# Fitting a minibinder to a Rhizobium DUF736 protein

How does a helix grip a surface where greasy side chains sit among charged ones and stretches of polar backbone? Covering the grease is favorable, but polar groups stripped of water need new partners. That is the problem posed by this site on a DUF736 family protein from Rhizobium.

Target sequence: MKIGRFERTEQGFKGRIITLECQSEKVEIRSKKEEGAYDVLINGADVGYAKVSGVDRDVIVVQIDDPSFDAPIEAQLRPDGIWFALERKRS

The starting minibinder, 91 residues long: MLKRKLRRRFRRLVREYRREYSGDSAESDKAIAVSILFEFAERVYEAKSKREAKAVVEAFLEVLDENKGFAYSKLAKEAAKKFARKKGLIN

Folding the sequences together gives this model.
């Protein structure tokens, strides 16, 4: 299920997340020095990490775990036309 | 009227997500609620005027009221209201 929309930037990705628990337009997936690794920031606060998938190089695996959430968000960032879609796995 | 067209679109989305997330469980209802909330937010972002954005909000809230029977419809309604208030689209 889609929970976010991102665009590529020089520092990684920026965009928005819309879920029952979280609605933010200031979400950043920021490149780290280690290739294929990212920090995840919501409203400037470090809330998670992401890494290029070991199985599919076009996919970035995203984990967000902030104390304000009832449960961690585990999702995948995938190309979607000119955007990138953040998709949470189906049950 | 624009709102009537938007209500028909949201009703169709609810039916389509109910088919995609087949199952009569809380997990399926949560997935439906998250998916329709994301679609609602995207329609607000795509609106060309504040009047159109308000019509999207009103149509979505009415469709959620028609669907009180699924477990997450109340949470989706509250999330939609919070989103809309933050954008100045409702009081």
């Amino acid at each position: 299920m889609k929970i976010g929309r991102f665009e590529r930037t020089e520092q990684g990705f920026k965009g928005r997340i819309i879920t029952l628990e979280c609605q933010s337009e200031k979400v950043e997936i920021r490149s780290k020095k280690e290739e294929g690794a990212y920090d995840v920031l919501i409203n400037g606060a470090d809330v998670g990490y992401a890494k290029v998938s070991g199985v599919d190089r076009d996919v970035i695996v995203v984990q967000i775990d902030d104390p304000s959430f009832d449960a961690p968000i585990e999702a995948q960032l995938r190309p979607d036309g000119i955007w990138f879609a953040l998709e949470r796995k189906r049950s | 009227m624009l709102k009537r067209k938007l209500r028909r679109r949201f009703r169709r989305l609810v039916r389509e997500y109910r088919r995609e997330y087949s199952g009569d469980s809380a997990e399926s209802d949560k997935a439906i609620a998250v998916s329709i909330l994301f679609e609602f937010a995207e329609r607000v972002y795509e609106a060309k005027s504040k009047r159109e954005a308000k019509a999207v909000v009103e149509a979505f809230l009415e469709v959620l009221d028609e669907n009180k029977g699924f477990a997450y419809s109340k949470l989706a309604k509250e999330a939609a209201k919070k989103f809309a208030r933050k954008k100045g689209l409702i009081n």

Every structure and binding outcome here comes from computation, not experiment.

Initially, the binder's helix 2 lies across target M1 to G4, I18 and L20, with support from helices 1 and 4. Each step mutates the working design, the best so far, and is compared with it.

## What does F38A do?

F38A is predicted to impair binding severely. The binder's F38, on helix 2, lies against target K2, I3 and G4, and with alanine the binder finds no reliable placement. Glycine has no side chain, so the ring probably fills space that a methyl group cannot.

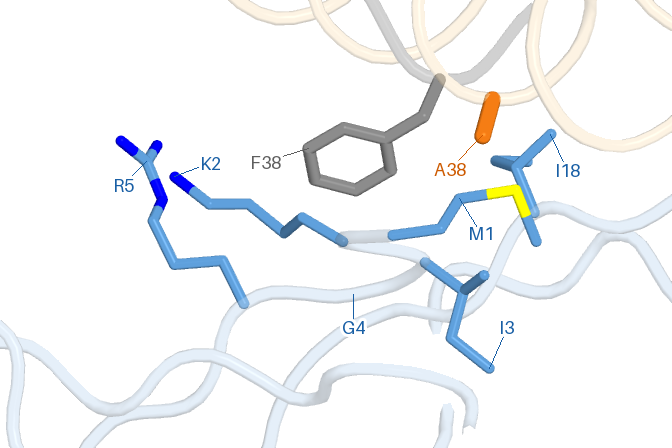
F38A beside target M1 to R5 and I18, with the old side chain gray, the new one orange and target residues blue. Throughout, dashed lines are the polar contacts of just the one model drawn; a bond that most other predictions lack is treated as absent in the text.

## Does E27Q make a difference?

Predicted affinity is essentially unchanged, and E27Q is not kept. Glutamate and glutamine both merely graze target S91, suggesting that this charge matters little.

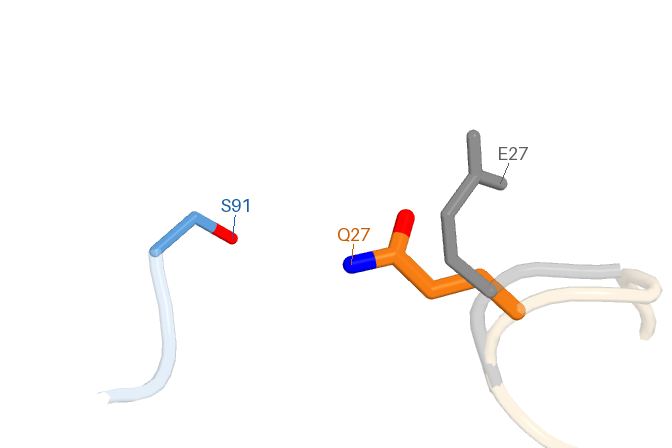
E27Q next to target S91.

## How does A41L fare?

A41L brings a large predicted loss. The binder's A41 sits against target I18, and leucine leaves no dependable model of the complex. Its branched side chain may fit this spot poorly.

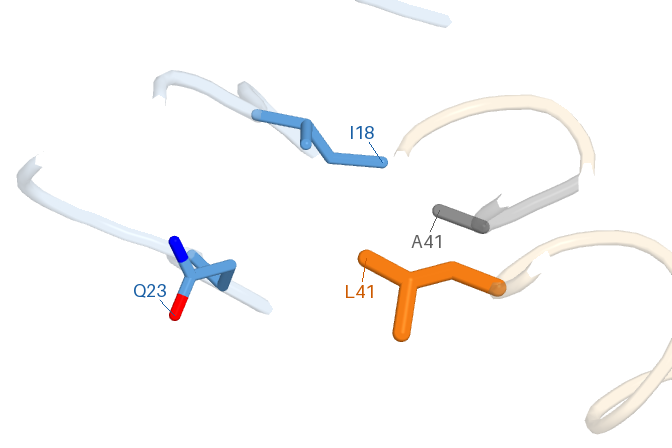
A41L with target I18 and Q23.

## What follows from E42K?

The mutant is predicted to bind far more weakly. The binder's E42 forms salt bridges with target R5 and R16. Lysine would face both arginines with a like charge, plausibly explaining why no convincing complex emerges.

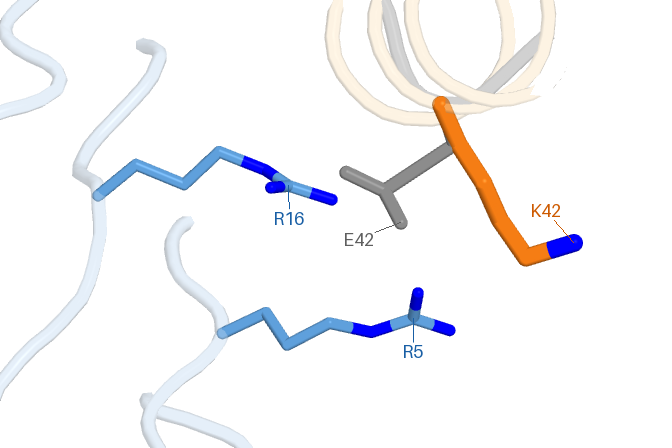
E42K laid onto the earlier design's pose, near target R5 and R16.

## What happens with A31D?

A31D is predicted to improve binding and joins the working design. Alanine hardly reaches target M1, whereas aspartate rests against M1 and S91 and hydrogen-bonds to S91, including its backbone. It appears to tether the target's polar chain end.

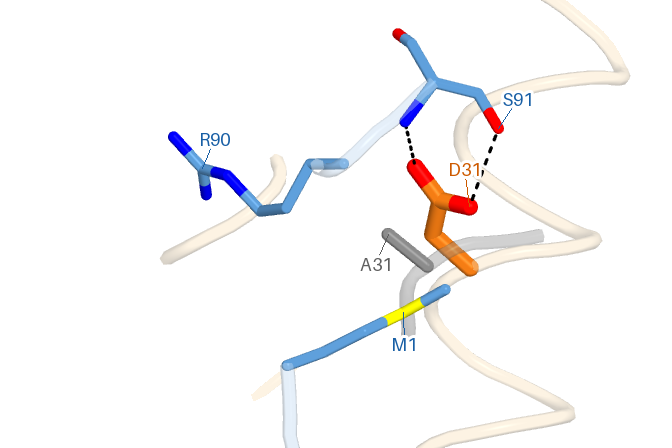
A31D among target M1, R90 and S91.

## What does E27S+F38L do?

The pair comes out far behind in the prediction, with no trustworthy binding arrangement. Beforehand, binder E27 only brushes target S91, while F38 covers target K2, I3, G4 and I18. Given F38A, losing the ring is the likelier cause, though this step does not separate the mutations.

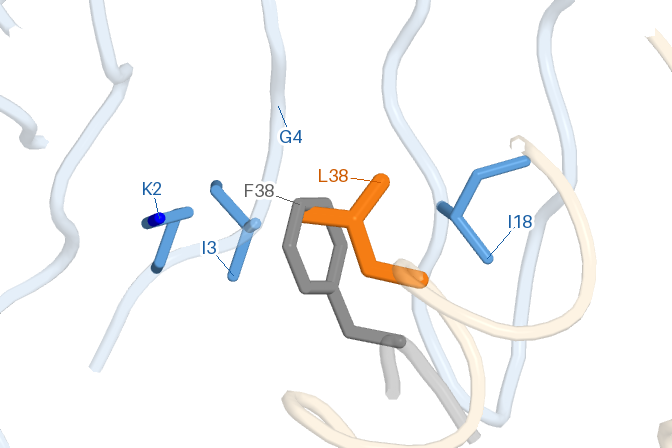
F38L against target K2, I3, G4 and I18.

## How does A41L fare alongside D31?

Again, A41L is predicted to impair binding badly. Alanine's contact with target I18 gives way to an uncertain placement of the whole binder, so the binder's new aspartate apparently cannot compensate.

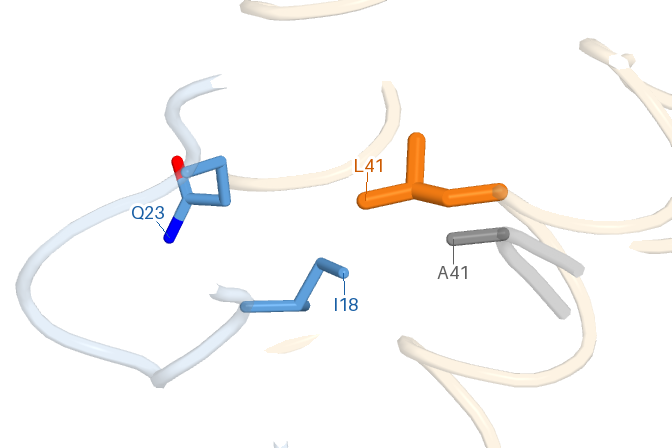
A41L near target I18 and Q23.

## Does D31T change the picture?

Predicted affinity is much lower with D31T. Threonine still touches target M1 but loses the hydrogen bonds to S91, and a new bond from binder Y21 to target R90 does not offset the change. Polarity alone seems insufficient here.

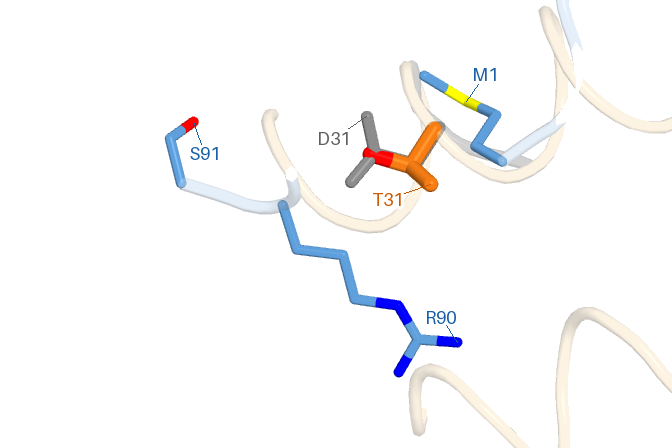
D31T beside target M1, R90 and S91.

## What about A41F?

A41F comes out about level in the prediction, so alanine stays. The ring touches target I18 and Q23, and binder Y72 reaches target L20, but binder L37 and F83 lose contact with L20 and I18, respectively. These changes may cancel. Since phenylalanine is tolerated, leucine's problem is probably shape more than size.

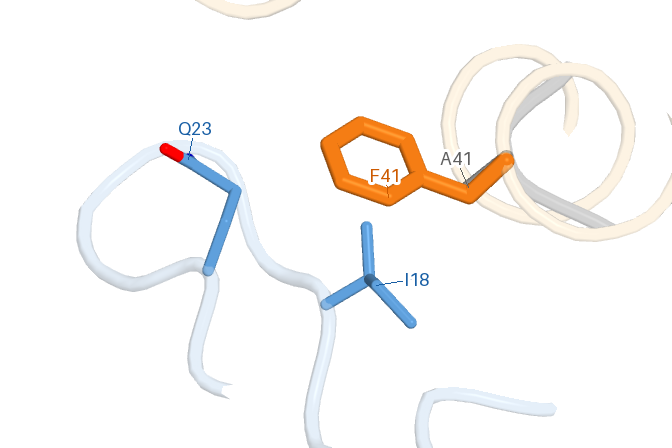
A41F with target I18 and Q23.

## Where does V34Q lead?

V34Q gives a large predicted gain and is carried forward. Valine offers only nonpolar contact with target M1 and L20. Glutamine nestles against target M1, I3 and T19 and hydrogen-bonds to the backbone of K2, I18 and L20.

An amide both donates and accepts hydrogen bonds, so it likely satisfies backbone groups that valine could only cover. The gain comes despite a lost salt bridge between binder K30 and target E21.

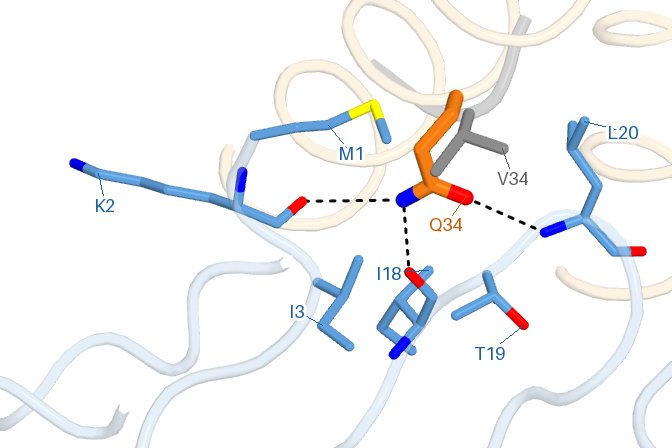
V34Q amid target M1, K2, I3, I18, T19 and L20.

## How does Y45M+A79I compare?

This pair is predicted to bind more weakly. Methionine keeps tyrosine's contacts with target R16 and E25 but loses I18 and the hydrogen bond to E25. On helix 4, isoleucine adds target Q23 to alanine's contact with L20, while binder L37 loses target T19 and L20. Either the missing ring or the added bulk could be responsible.

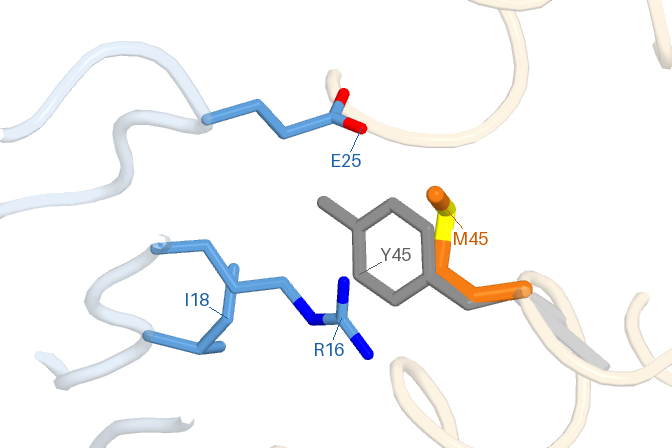
Y45M beside target R16, I18 and E25.

## What does L37T change?

L37T is a predicted loss. Leucine spans target I18, T19 and L20, while threonine reaches only L20. The shorter, more polar side chain probably leaves this largely hydrophobic patch less well covered.

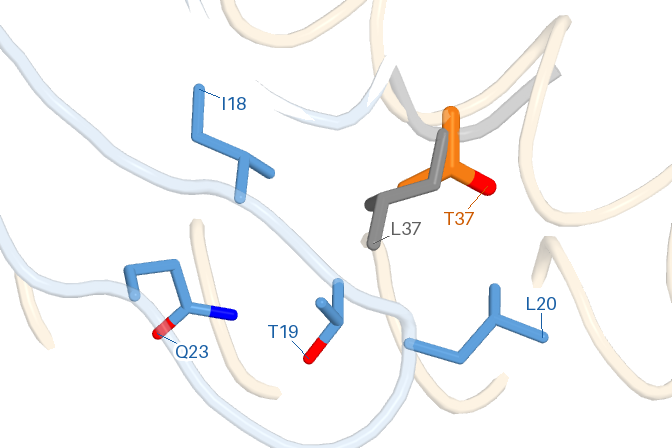
L37T with target I18, T19, L20 and Q23.

## What comes of Y21D+K87Y?

Together they lower predicted affinity. On helix 1, aspartate gives up tyrosine's contact with target R90. At binder position 87, a salt bridge to target E25 becomes a hydrogen bond with some packing. Either change could carry the cost.

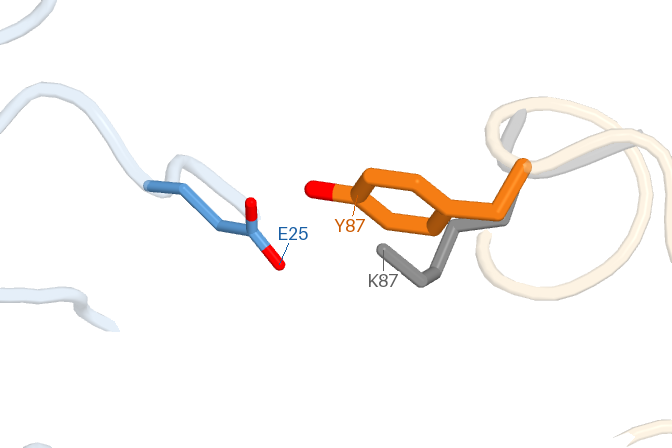
K87Y next to target E25.

## Does Y45F matter?

Y45F leaves predicted binding about the same and is not adopted. The ring still lies against target R16, I18 and E25, so the hydroxyl's hydrogen bond to E25 looks dispensable.

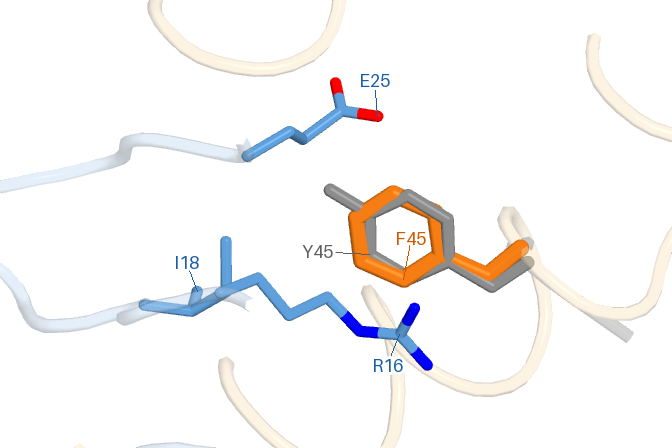
Y45F against target R16, I18 and E25.

## What is the effect of D31L?

D31L comes out far behind in the prediction. Local contacts do not explain this, since both residues simply touch target M1 at this stage. Elsewhere, binder Q34, Y45 and A79 lose contact with target I3, I18 and L20, respectively, which may indicate a wider shift.

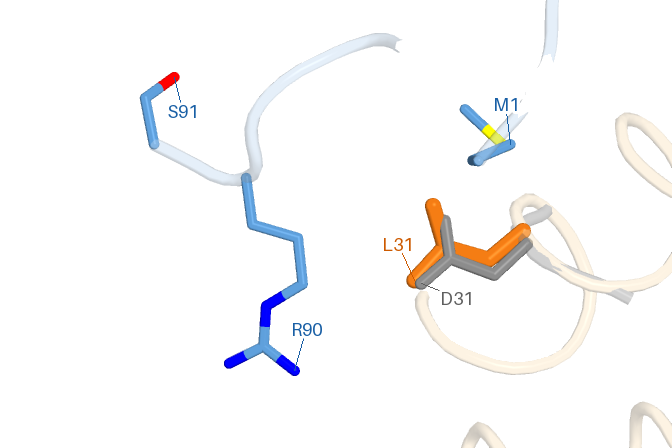
D31L among target M1, R90 and S91.

## How does A76V do?

A76V is predicted to impair binding. Both residues only skim target L20 from helix 4, and binder K30 even regains its salt bridge with target E21, so the contacts offer no clear reason.

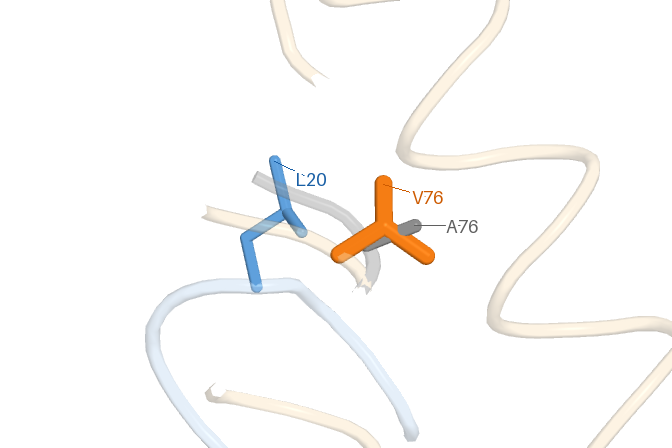
A76V near target L20.

## What happens with L37M?

Predicted affinity holds roughly steady, and leucine stays. Methionine keeps target L20 but trades I18 and T19 for Q23. Among other shifts, binder E46 gains a salt bridge to target R5 and binder Y45 loses its hydrogen bond to target E25, perhaps balancing out.

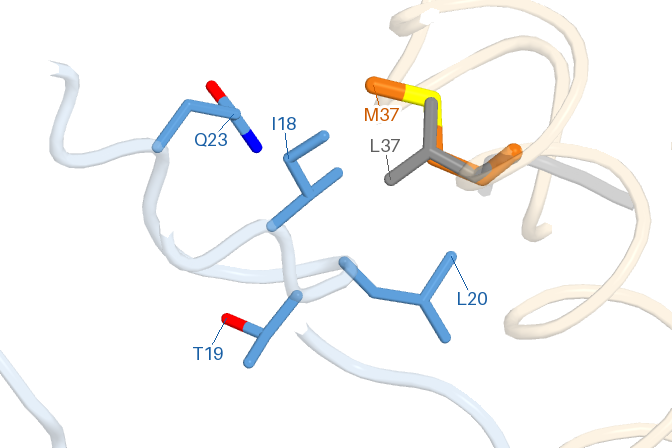
L37M beside target I18, T19, L20 and Q23.

## What does L37F+E46D do?

The pair is predicted to bind more tightly, and both mutations are kept. Phenylalanine retains leucine's contacts with target I18, T19 and L20 and adds Q23. Binder E46 has no consistent partner in the working design, but the shorter aspartate forms salt bridges with target R5 and R16. Broader packing and better charge pairing may both help, though neither mutation is tested alone.

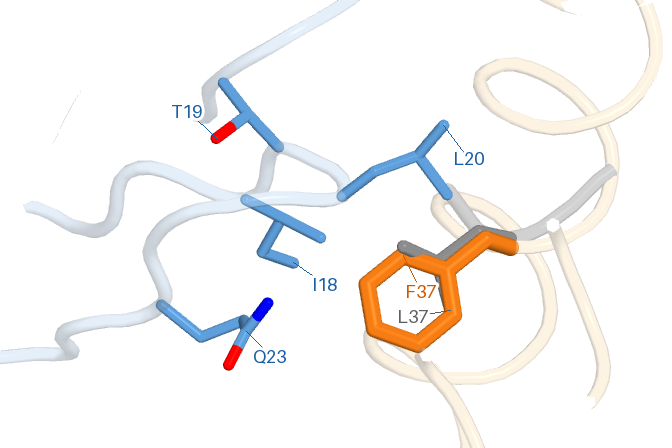
L37F against target I18, T19, L20 and Q23.

## What this target wants

The best design overall carries A31D+V34Q+L37F+E46D. It comes out far ahead of the start in the prediction, with a confidently modelled interface.

Final sequence: MLKRKLRRRFRRLVREYRREYSGDSAESDKDIAQSIFFEFAERVYDAKSKREAKAVVEAFLEVLDENKGFAYSKLAKEAAKKFARKKGLIN

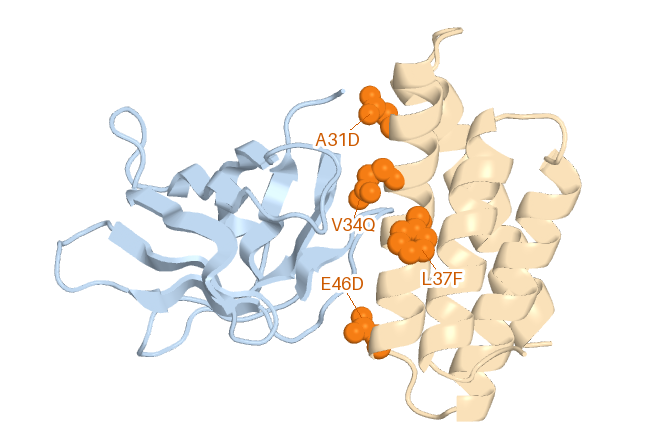
The final complex, with the target pale blue, the binder pale orange and side chains that differ from the start as orange spheres.

The predictions favor an interface carried by the binder's helix 2. At its center, they favor glutamine at 34 to bond with the target's backbone, phenylalanine at 38 over target K2 to G4, and a large hydrophobic residue at 37 against target L20. Around these, they favor acids: aspartate at 31 near the target's chain ends, and glutamate at 42, possibly aided by aspartate at 46, facing target R5 and R16. Either tyrosine or phenylalanine serves at binder position 45, and either alanine or phenylalanine at 41.

On the binder, the predictions argue against shrinking F38, reversing the charge of E42, and replacing D31 with threonine or leucine. They also disfavor threonine at 37, leucine at 41 and valine at 76. Added grease is no general remedy here: the largest single-step predicted gain comes from swapping a hydrophobic side chain for one that can hydrogen-bond to the target's backbone.